The target is bacterial shikimate dehydrogenase (NADP(+)).

Target sequence: MIGPDTKLIALIGNPIRHSFSPRIQNYFIEKYSKDAVYLVFELREENLKEAFNGAKKLGFAGLNVTMPYKKEVFKLVNKADRISTAIKSVNTVKFDKKTGTSKGFNTDVPGFLCSLDKKKFNWSGSNCLVIGAGGAARGAIYGMLKKKVKEIWVYNRTKEKVNEIIRDLKNEGSNKIKALNSINDIDNKINDINLIVNCTPLGMDIKSFKNVIPVPGRWNLRGKFIFDMVYKPVKTLLLKKAKKEGAKVIDGIDLLVYQAASSFEVWFGIMPEHKCIEEIKRTILIDIENNKLKY

Starting minibinder sequence: QLINFNDPEDVLWSIAEILSDAWDNGDTPEQGMDALVREAQKAEGDDDADAQRALVSQFISDEEVAELMAFLGR

Predicted starting complex, target first:
């Protein structure tokens, strides 16, 4: 029952109308008997600073932050964790009511890592291929560097975007990052690649995008881990190829639920159990299959 | 790097990259579409915004730009 001691946590962003986050977070809140509620506020850019400060002054326990405010909220928090500082992106805020301070976190990176750890991916000494060079790719690459992979090959249409990541991560071991001129340049090394991650919207259920597989069809994916960050559809053409060929697959709903679990730990000090994570993921997948959630 | 409209795969990669940049900059979906049109104008050498918007719309609608950018925000 909501009362004067009930903690408030809110998702802020624009657009956010169809976010899974309220459903995931309120499930965890109920499951772990937290006296809290998770709310959603669609904000215009001009209102961001005032809304952020208002939430702090009203005594919110924290925020989740999504598009387009992750970079700006990084600038607004008093302190940021190591991940957020390295990639200049905050998706989770914890407010300290006693000091009136805010701390920013990035849980997208731990969410990415946990999704692969669930599948028992062996990080140390692995060779990884990343498709794309946007914010999702930057987070994945940072996580790989912290896991002491051997080499990270990156393909992006504009190679200079990869070079920016290499420069920005120079103090994080970015010498392991190899920028490709063409996806075809890795053909003679593809058997040595253990993990392929699609960080692009290619494969989304959008007109011309839905028929795209962001790797060459000639590659055999057997024995690899294939992570597609696209979650609309959940079973992309890339993941269908991967499963048919005997690869282990990780979908974009895995990432969504594990990043939410990591944020819950930031606010409440509890990492949700695997059984709870699997339960909410299954519920979301059923609702997508039955068209109860529009995607 | 200019969009090659004679190569549909290059167009889709270009759209993904341009909208990812718009997302990184905090742009609205409308501003994202405007960026696509400007890149089409450069690539085609044709400043007719209505013509280039029509060309871009063969690959992605305004509603789909919003949907893609919402995905990037996750």
């Amino acid at each position: 029952m909501i009362g004067p001691d009930t903690k408030l946590i809110a998702l802020i962003g624009n657009p956010i109308r169809h976010s899974f986050s309220p459903r995931i977070q309120n499930y965890f809140i109920e499951k772990y008997s937290k006296d809290a509620v998770y709310l959603v506020f669609e904000l215009r850019e001009e209102n961001l600073k005032e809304a952020f400060n208002g939430a702090k002054k009203l005594g919110f326990a924290g925020l989740n932050v999504t598009m387009p405010y992750k970079k700006e909220v990084f600038k607004l928090v008093n302190k940021a964790d190591r991940i957020s500082t390295a990639i200049k992106s905050v998706n989770t805020v914890k407010f300290d009511k006693k000091t009136g301070t805010s701390k920013g976190f990035n849980t997208d990176v731990p969410g990415f890592l946990c999704s692969l750890d669930k599948k028992k991916f062996n990080w140390s000494g692995s060779n990884c291929l990343v498709i794309g060079a946007g914010g999702a790719a930057r987070g994945a690459i940072y996580g790989m560097l912290k896991k002491k992979v051997k080499e990270i090959w990156v393909y992006n249409r504009t190679k200079e975007k990869v070079n920016e990541i290499i420069r920005d991560l120079k103090n994080e071991g970015s010498n392991k990052i190899k920028a490709l001129n063409s996806i075809n340049d890795i053909d003679n090394k593809i058997n040595d690649i253990n993990l392929i991650v699609n960080c692009t919207p290619l494969g989304m259920d959008i007109k011309s995008f839905k028929n795209v597989i962001p790797v060459p069809g000639r590659w055999n994916l057997r024995g690899k881990f294939i992570f597609d960050m696209v979650y609309k559809p959940v079973k992309t053409l890339l993941l269908k190829k991967a499963k048919k060929e005997g690869a282990k697959v990780i979908d974009g709903i895995d990432l969504l639920v594990y990043q939410a679990a990591s944020s819950f730990e930031v606010w409440f000090g509890i990492m949700p159990e695997h059984k709870c994570i699997e339960e909410i993921k299954r519920t979301i997948l059923i609702d997508i299959e039955n068209n109860k959630l529009k995607y | 790097q200019l969009i090659n409209f004679n190569d549909p795969e290059d167009v889709l990669w270009s759209i993904a990259e341009i909208l990812s940049d718009a997302w990184d900059n905090g742009d609205t979906p409308e501003q994202g579409m405007d960026a696509l049109v400007r890149e089409a104008q450069k690539a085609e050498g044709d400043d007719d915004a209505d013509a280039q918007r029509a060309l871009v719309s063969q690959f992605i609608s305004d509603e789909e730009v919003a949907e893609l950018m919402a995905f990037l925000g996750r």

All structures and binding effects described here come from computational prediction, not from measurement.

## Alanine at position 12

Does the binder mutation L12A compromise recognition of the target?

No, predicted recognition improves over the starting design. In helix 1, L12 rests against target S208 and F209, whereas alanine keeps only the F209 contact. A methyl group seems sufficient here, and leucine may crowd this target loop. The variant becomes the current lead.

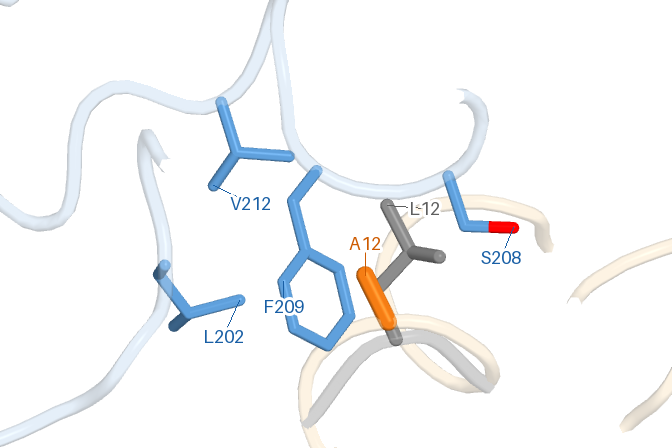
L12A is shown with the old side chain in gray, the new one in orange, and target L202, S208, F209 and V212 in blue. These views use one predicted model apiece and draw its polar contacts as dashes; the text goes by what most predictions agree on, which may be fewer bonds.

## Phenylalanine at position 20

Is binding to the target diminished in the S20F variant?

No, predicted binding is undiminished. S20, in helix 1, only grazes target P201, while phenylalanine reaches target G134 and G135. Other contacts shift, with both gains and losses around binder W13. The added bulk brings no clear net benefit, so the lead keeps serine.

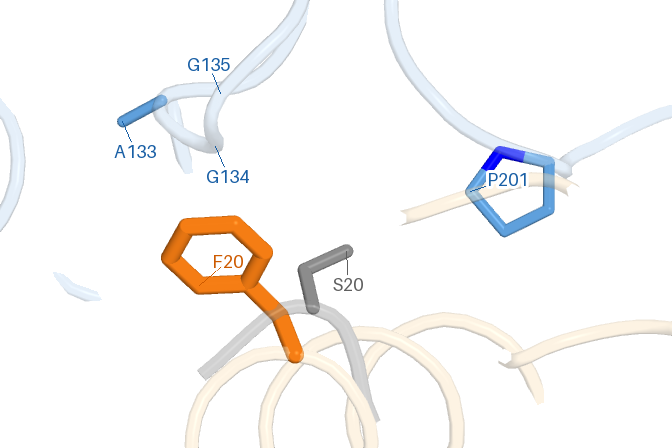
S20F is shown with target A133, G134, G135 and P201.

## Tyrosine at position 21

For binding to the target, is the D21Y variant an upgrade or a downgrade?

Neither; it is predicted to be a sideways move. D21, in helix 1, forms a salt bridge with target K161. Tyrosine instead lies against that lysine and hydrogen-bonds to target T158, apparently an even exchange. The lead is unchanged.

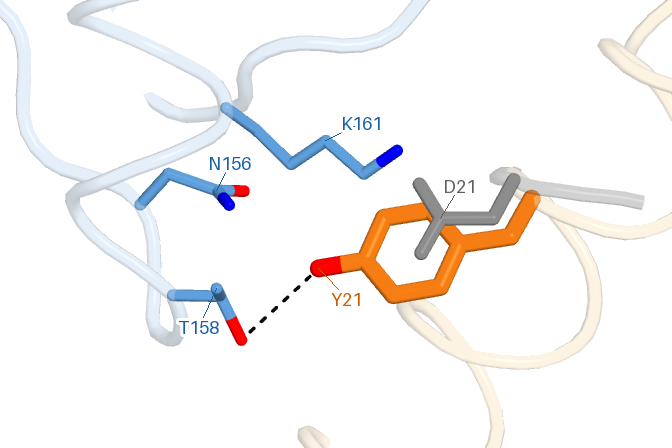
D21Y appears beside target N156, T158 and K161.

## Phenylalanine at position 68

Does L68F make a worse binder than the current lead?

Yes, it is predicted to bind worse. From helix 4, L68 meets a hydrophobic patch formed by target P201, I206 and F209. Phenylalanine loses the I206 contact. Both side chains are nonpolar, so the likely problem is the fit of a large, rigid ring. The mutation is dropped.

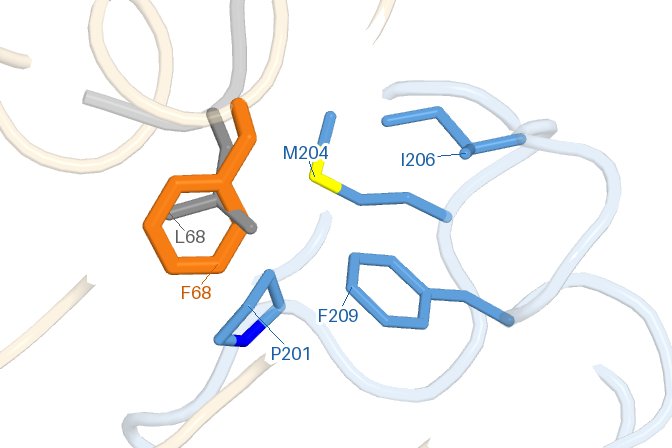
L68F is shown among target P201, M204, I206 and F209.

## Proline at position 64

Does E64P compromise recognition of the target?

Yes, modelled recognition is compromised. E64, in helix 4, touches target I206 and hydrogen-bonds to the backbone of target K207. Proline retains the I206 contact but loses the hydrogen bond, and its constrained backbone may also disturb the helix. Glutamate stays.

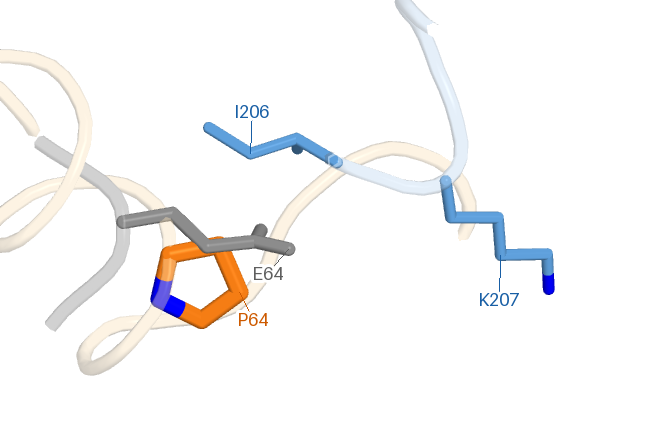
E64P appears with target I206 and K207.

## Proline at position 27

Is binding diminished in the D27P variant?

No, it is computed to be undiminished. This binder loop position only brushes target P68 with either residue, which may explain the tolerance. Binder I60 loses contact with target I206 at no evident cost. The lead keeps aspartate.

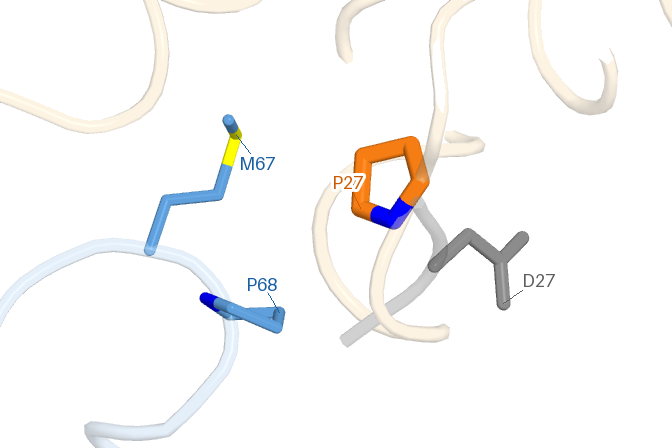
D27P is shown near target M67 and P68.

## Histidine at position 59

Is the F59H variant an upgrade or a downgrade for binding?

Neither; the prediction is a sideways move. F59, in helix 3, uses its backbone to hydrogen-bond to target S208. Histidine both hydrogen-bonds to that serine and rests against it. Among other shifts, binder D24 gains a salt bridge to target K71, while binder E64 loses its bond to target K207. These changes may cancel out, and phenylalanine stays.

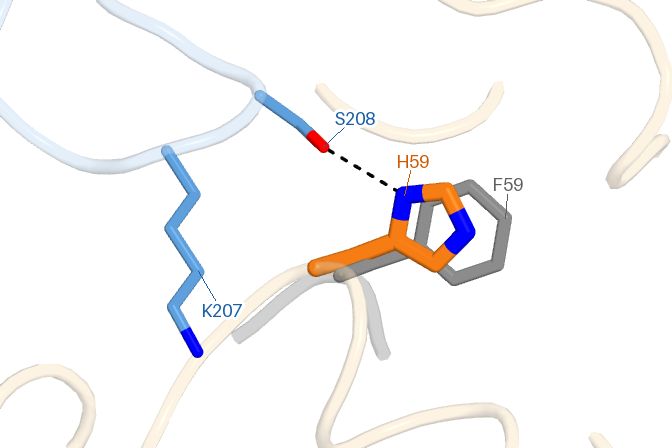
F59H appears beside target K207 and S208.

## Lysine at position 13

Is the binder worse after W13K than the current lead is?

Yes, it is expected to bind worse. W13, in helix 1, spreads its indole ring across target I131, Y155, R157, L202 and P214. Of these, lysine reaches only L202. Lost packing probably explains the decline, and a new salt bridge from binder D24 to target K161 does not make up for it. Tryptophan is retained.

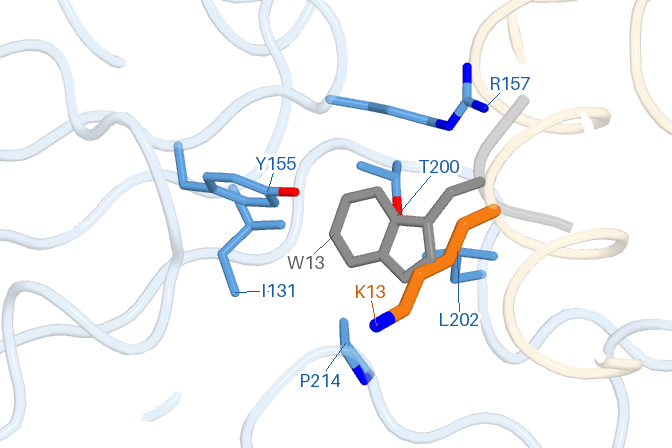
W13K is shown with target I131, Y155, R157, L202 and P214.

## Valine at position 72

Does L72V compromise recognition of the target?

Yes, predicted recognition suffers. L72, in helix 4, only skims target P201, and valine makes fuller contact there, so the local contacts do not explain the result. The cause may be indirect, since binder I60 loses contact with target I206, and binder R74 with target L255. Leucine stays.

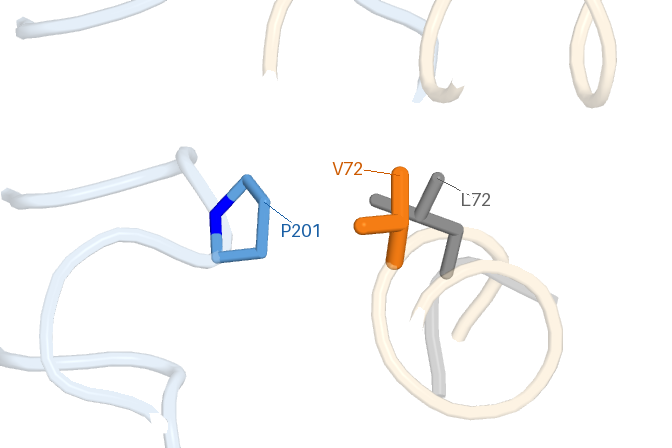
L72V appears next to target P201.

## Valine at position 13

Is binding to the target diminished in the W13V variant?

Yes, predicted binding is diminished. Valine touches target R157 and L202 but no longer spans the gap from helix 1 to target I131, Y155 and P214. Both a charged and a small nonpolar replacement fare worse, suggesting that tryptophan's broad aromatic surface is what matters. The lead is unchanged.

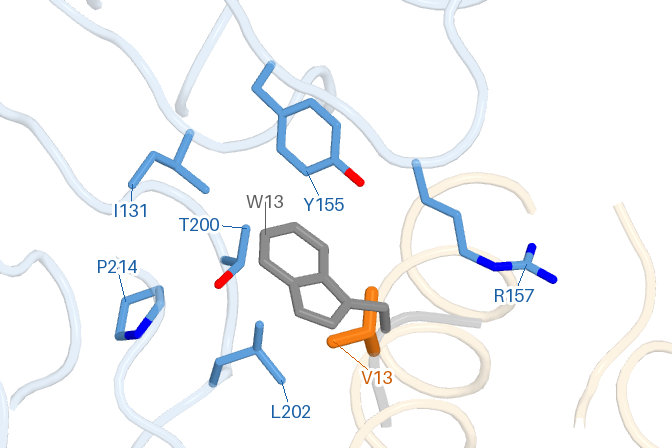
W13V is shown with target I131, Y155, R157, L202 and P214.

## Valine at position 68

For binding to the target, is L68V an upgrade or a downgrade?

It is a predicted upgrade. Valine keeps this helix 4 position against target P201 and F209 and exchanges target I206 for M204, although binder W13 loses contact with target R157. L68F also gives up target I206, so that loss alone cannot decide the outcome. The patch more plausibly prefers a compact hydrophobic side chain. This variant, carrying L12A and L68V, becomes the current lead.

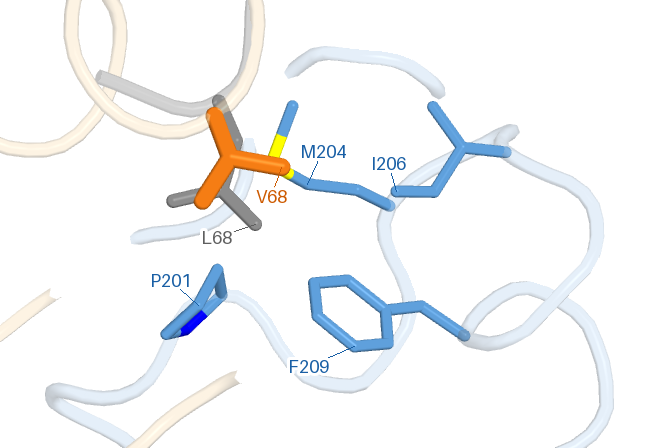
L68V appears among target P201, M204, I206 and F209.

## Methionine at position 21

Does D21M make a worse binder than the current lead?

No, it is predicted to bind about the same. Methionine gives up this helix 1 position's salt bridge to target K161 and finds no lasting contact in return. Binder D24 also loses a hydrogen bond to the backbone of target G135. Together with D21Y, this suggests that the salt bridge is dispensable. The lead keeps aspartate.

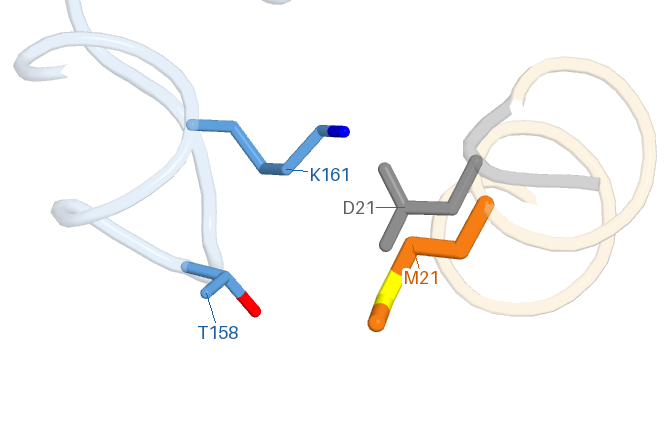
D21M is shown with target T158 and K161.

## Aspartate at position 17

Does E17D compromise recognition of the target?

No, computed recognition is essentially unaffected. E17, in helix 1, hydrogen-bonds to target N156 and T158 and forms a salt bridge with target R157. The shorter aspartate loses the salt bridge but still touches the arginine and preserves the hydrogen bonds, which may be enough. Glutamate stays.

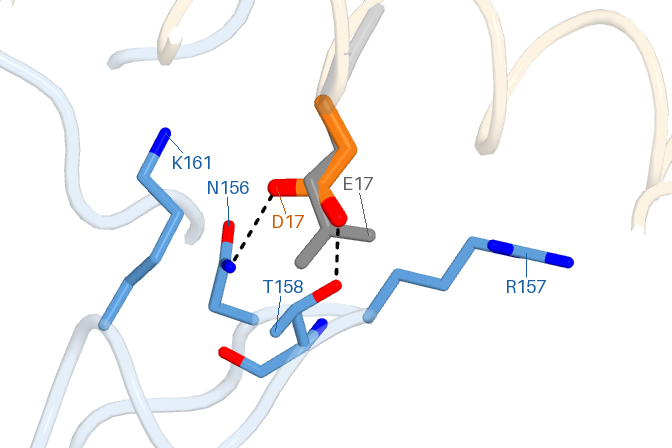
E17D appears with target N156, R157, T158 and K161.

## Valine at position 23

Is binding to the target diminished in the W23V variant?

No; predicted binding is enhanced. W23, in helix 1, leans on target M67 and K70, whereas valine scarcely reaches M67. Meanwhile, binder G73 gains a backbone-to-backbone hydrogen bond with target M67, so removing the bulky ring may let helix 4 settle better. The gain comes even though binder L2 and D10 lose polar links to target R157, and binder D24 loses its bond to target G135. The mutation is carried forward.

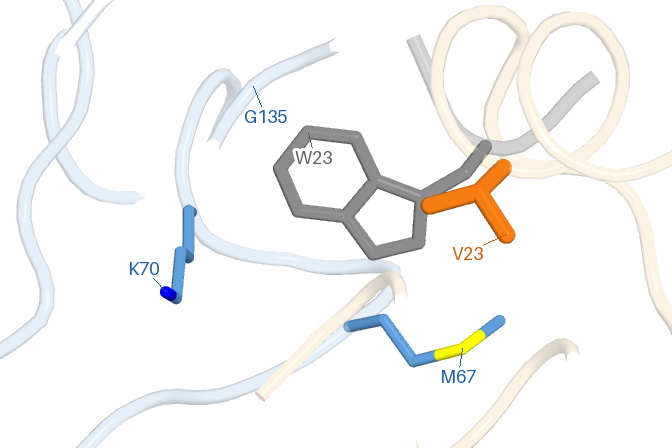
W23V is shown with target M67, K70 and G135.

## What this target wants from a binder

The best design combines L12A, W23V and L68V, and is predicted to bind far better than the starting design.

Final sequence: QLINFNDPEDVAWSIAEILSDAVDNGDTPEQGMDALVREAQKAEGDDDADAQRALVSQFISDEEVAEVMAFLGR

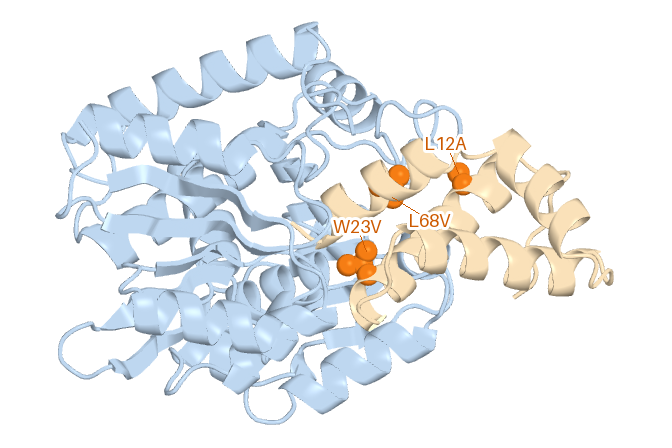
The final complex shows the target in pale blue and the binder in pale orange, with side chains that differ from the start as orange spheres.

The predictions favor an interface carried mainly by binder helices 1 and 4. In helix 1, they favor a large aromatic residue, W13, against target I131, Y155, L202 and P214, while either acidic residue at position 17 can hydrogen-bond to target N156 and T158. In helix 4, they favor glutamate over proline at 64 and leucine over valine at 72. Binder F71 also covers target P201, M204 and M229 through Y231, though no variant tests its contribution.

Compact nonpolar side chains are favored at the mutated binder positions: A12 against target F209, V23 near target M67, and V68 against target P201, M204 and F209. The substitutions tried at binder positions 20, 21, 27 and 59 make little predicted difference.

The predictions argue against shrinking binder W13 or L72, placing proline at 64, and putting bulky residues at 12, 23 or 68. Against this target, matching side-chain size to each site appears to matter more than simply adding contacts.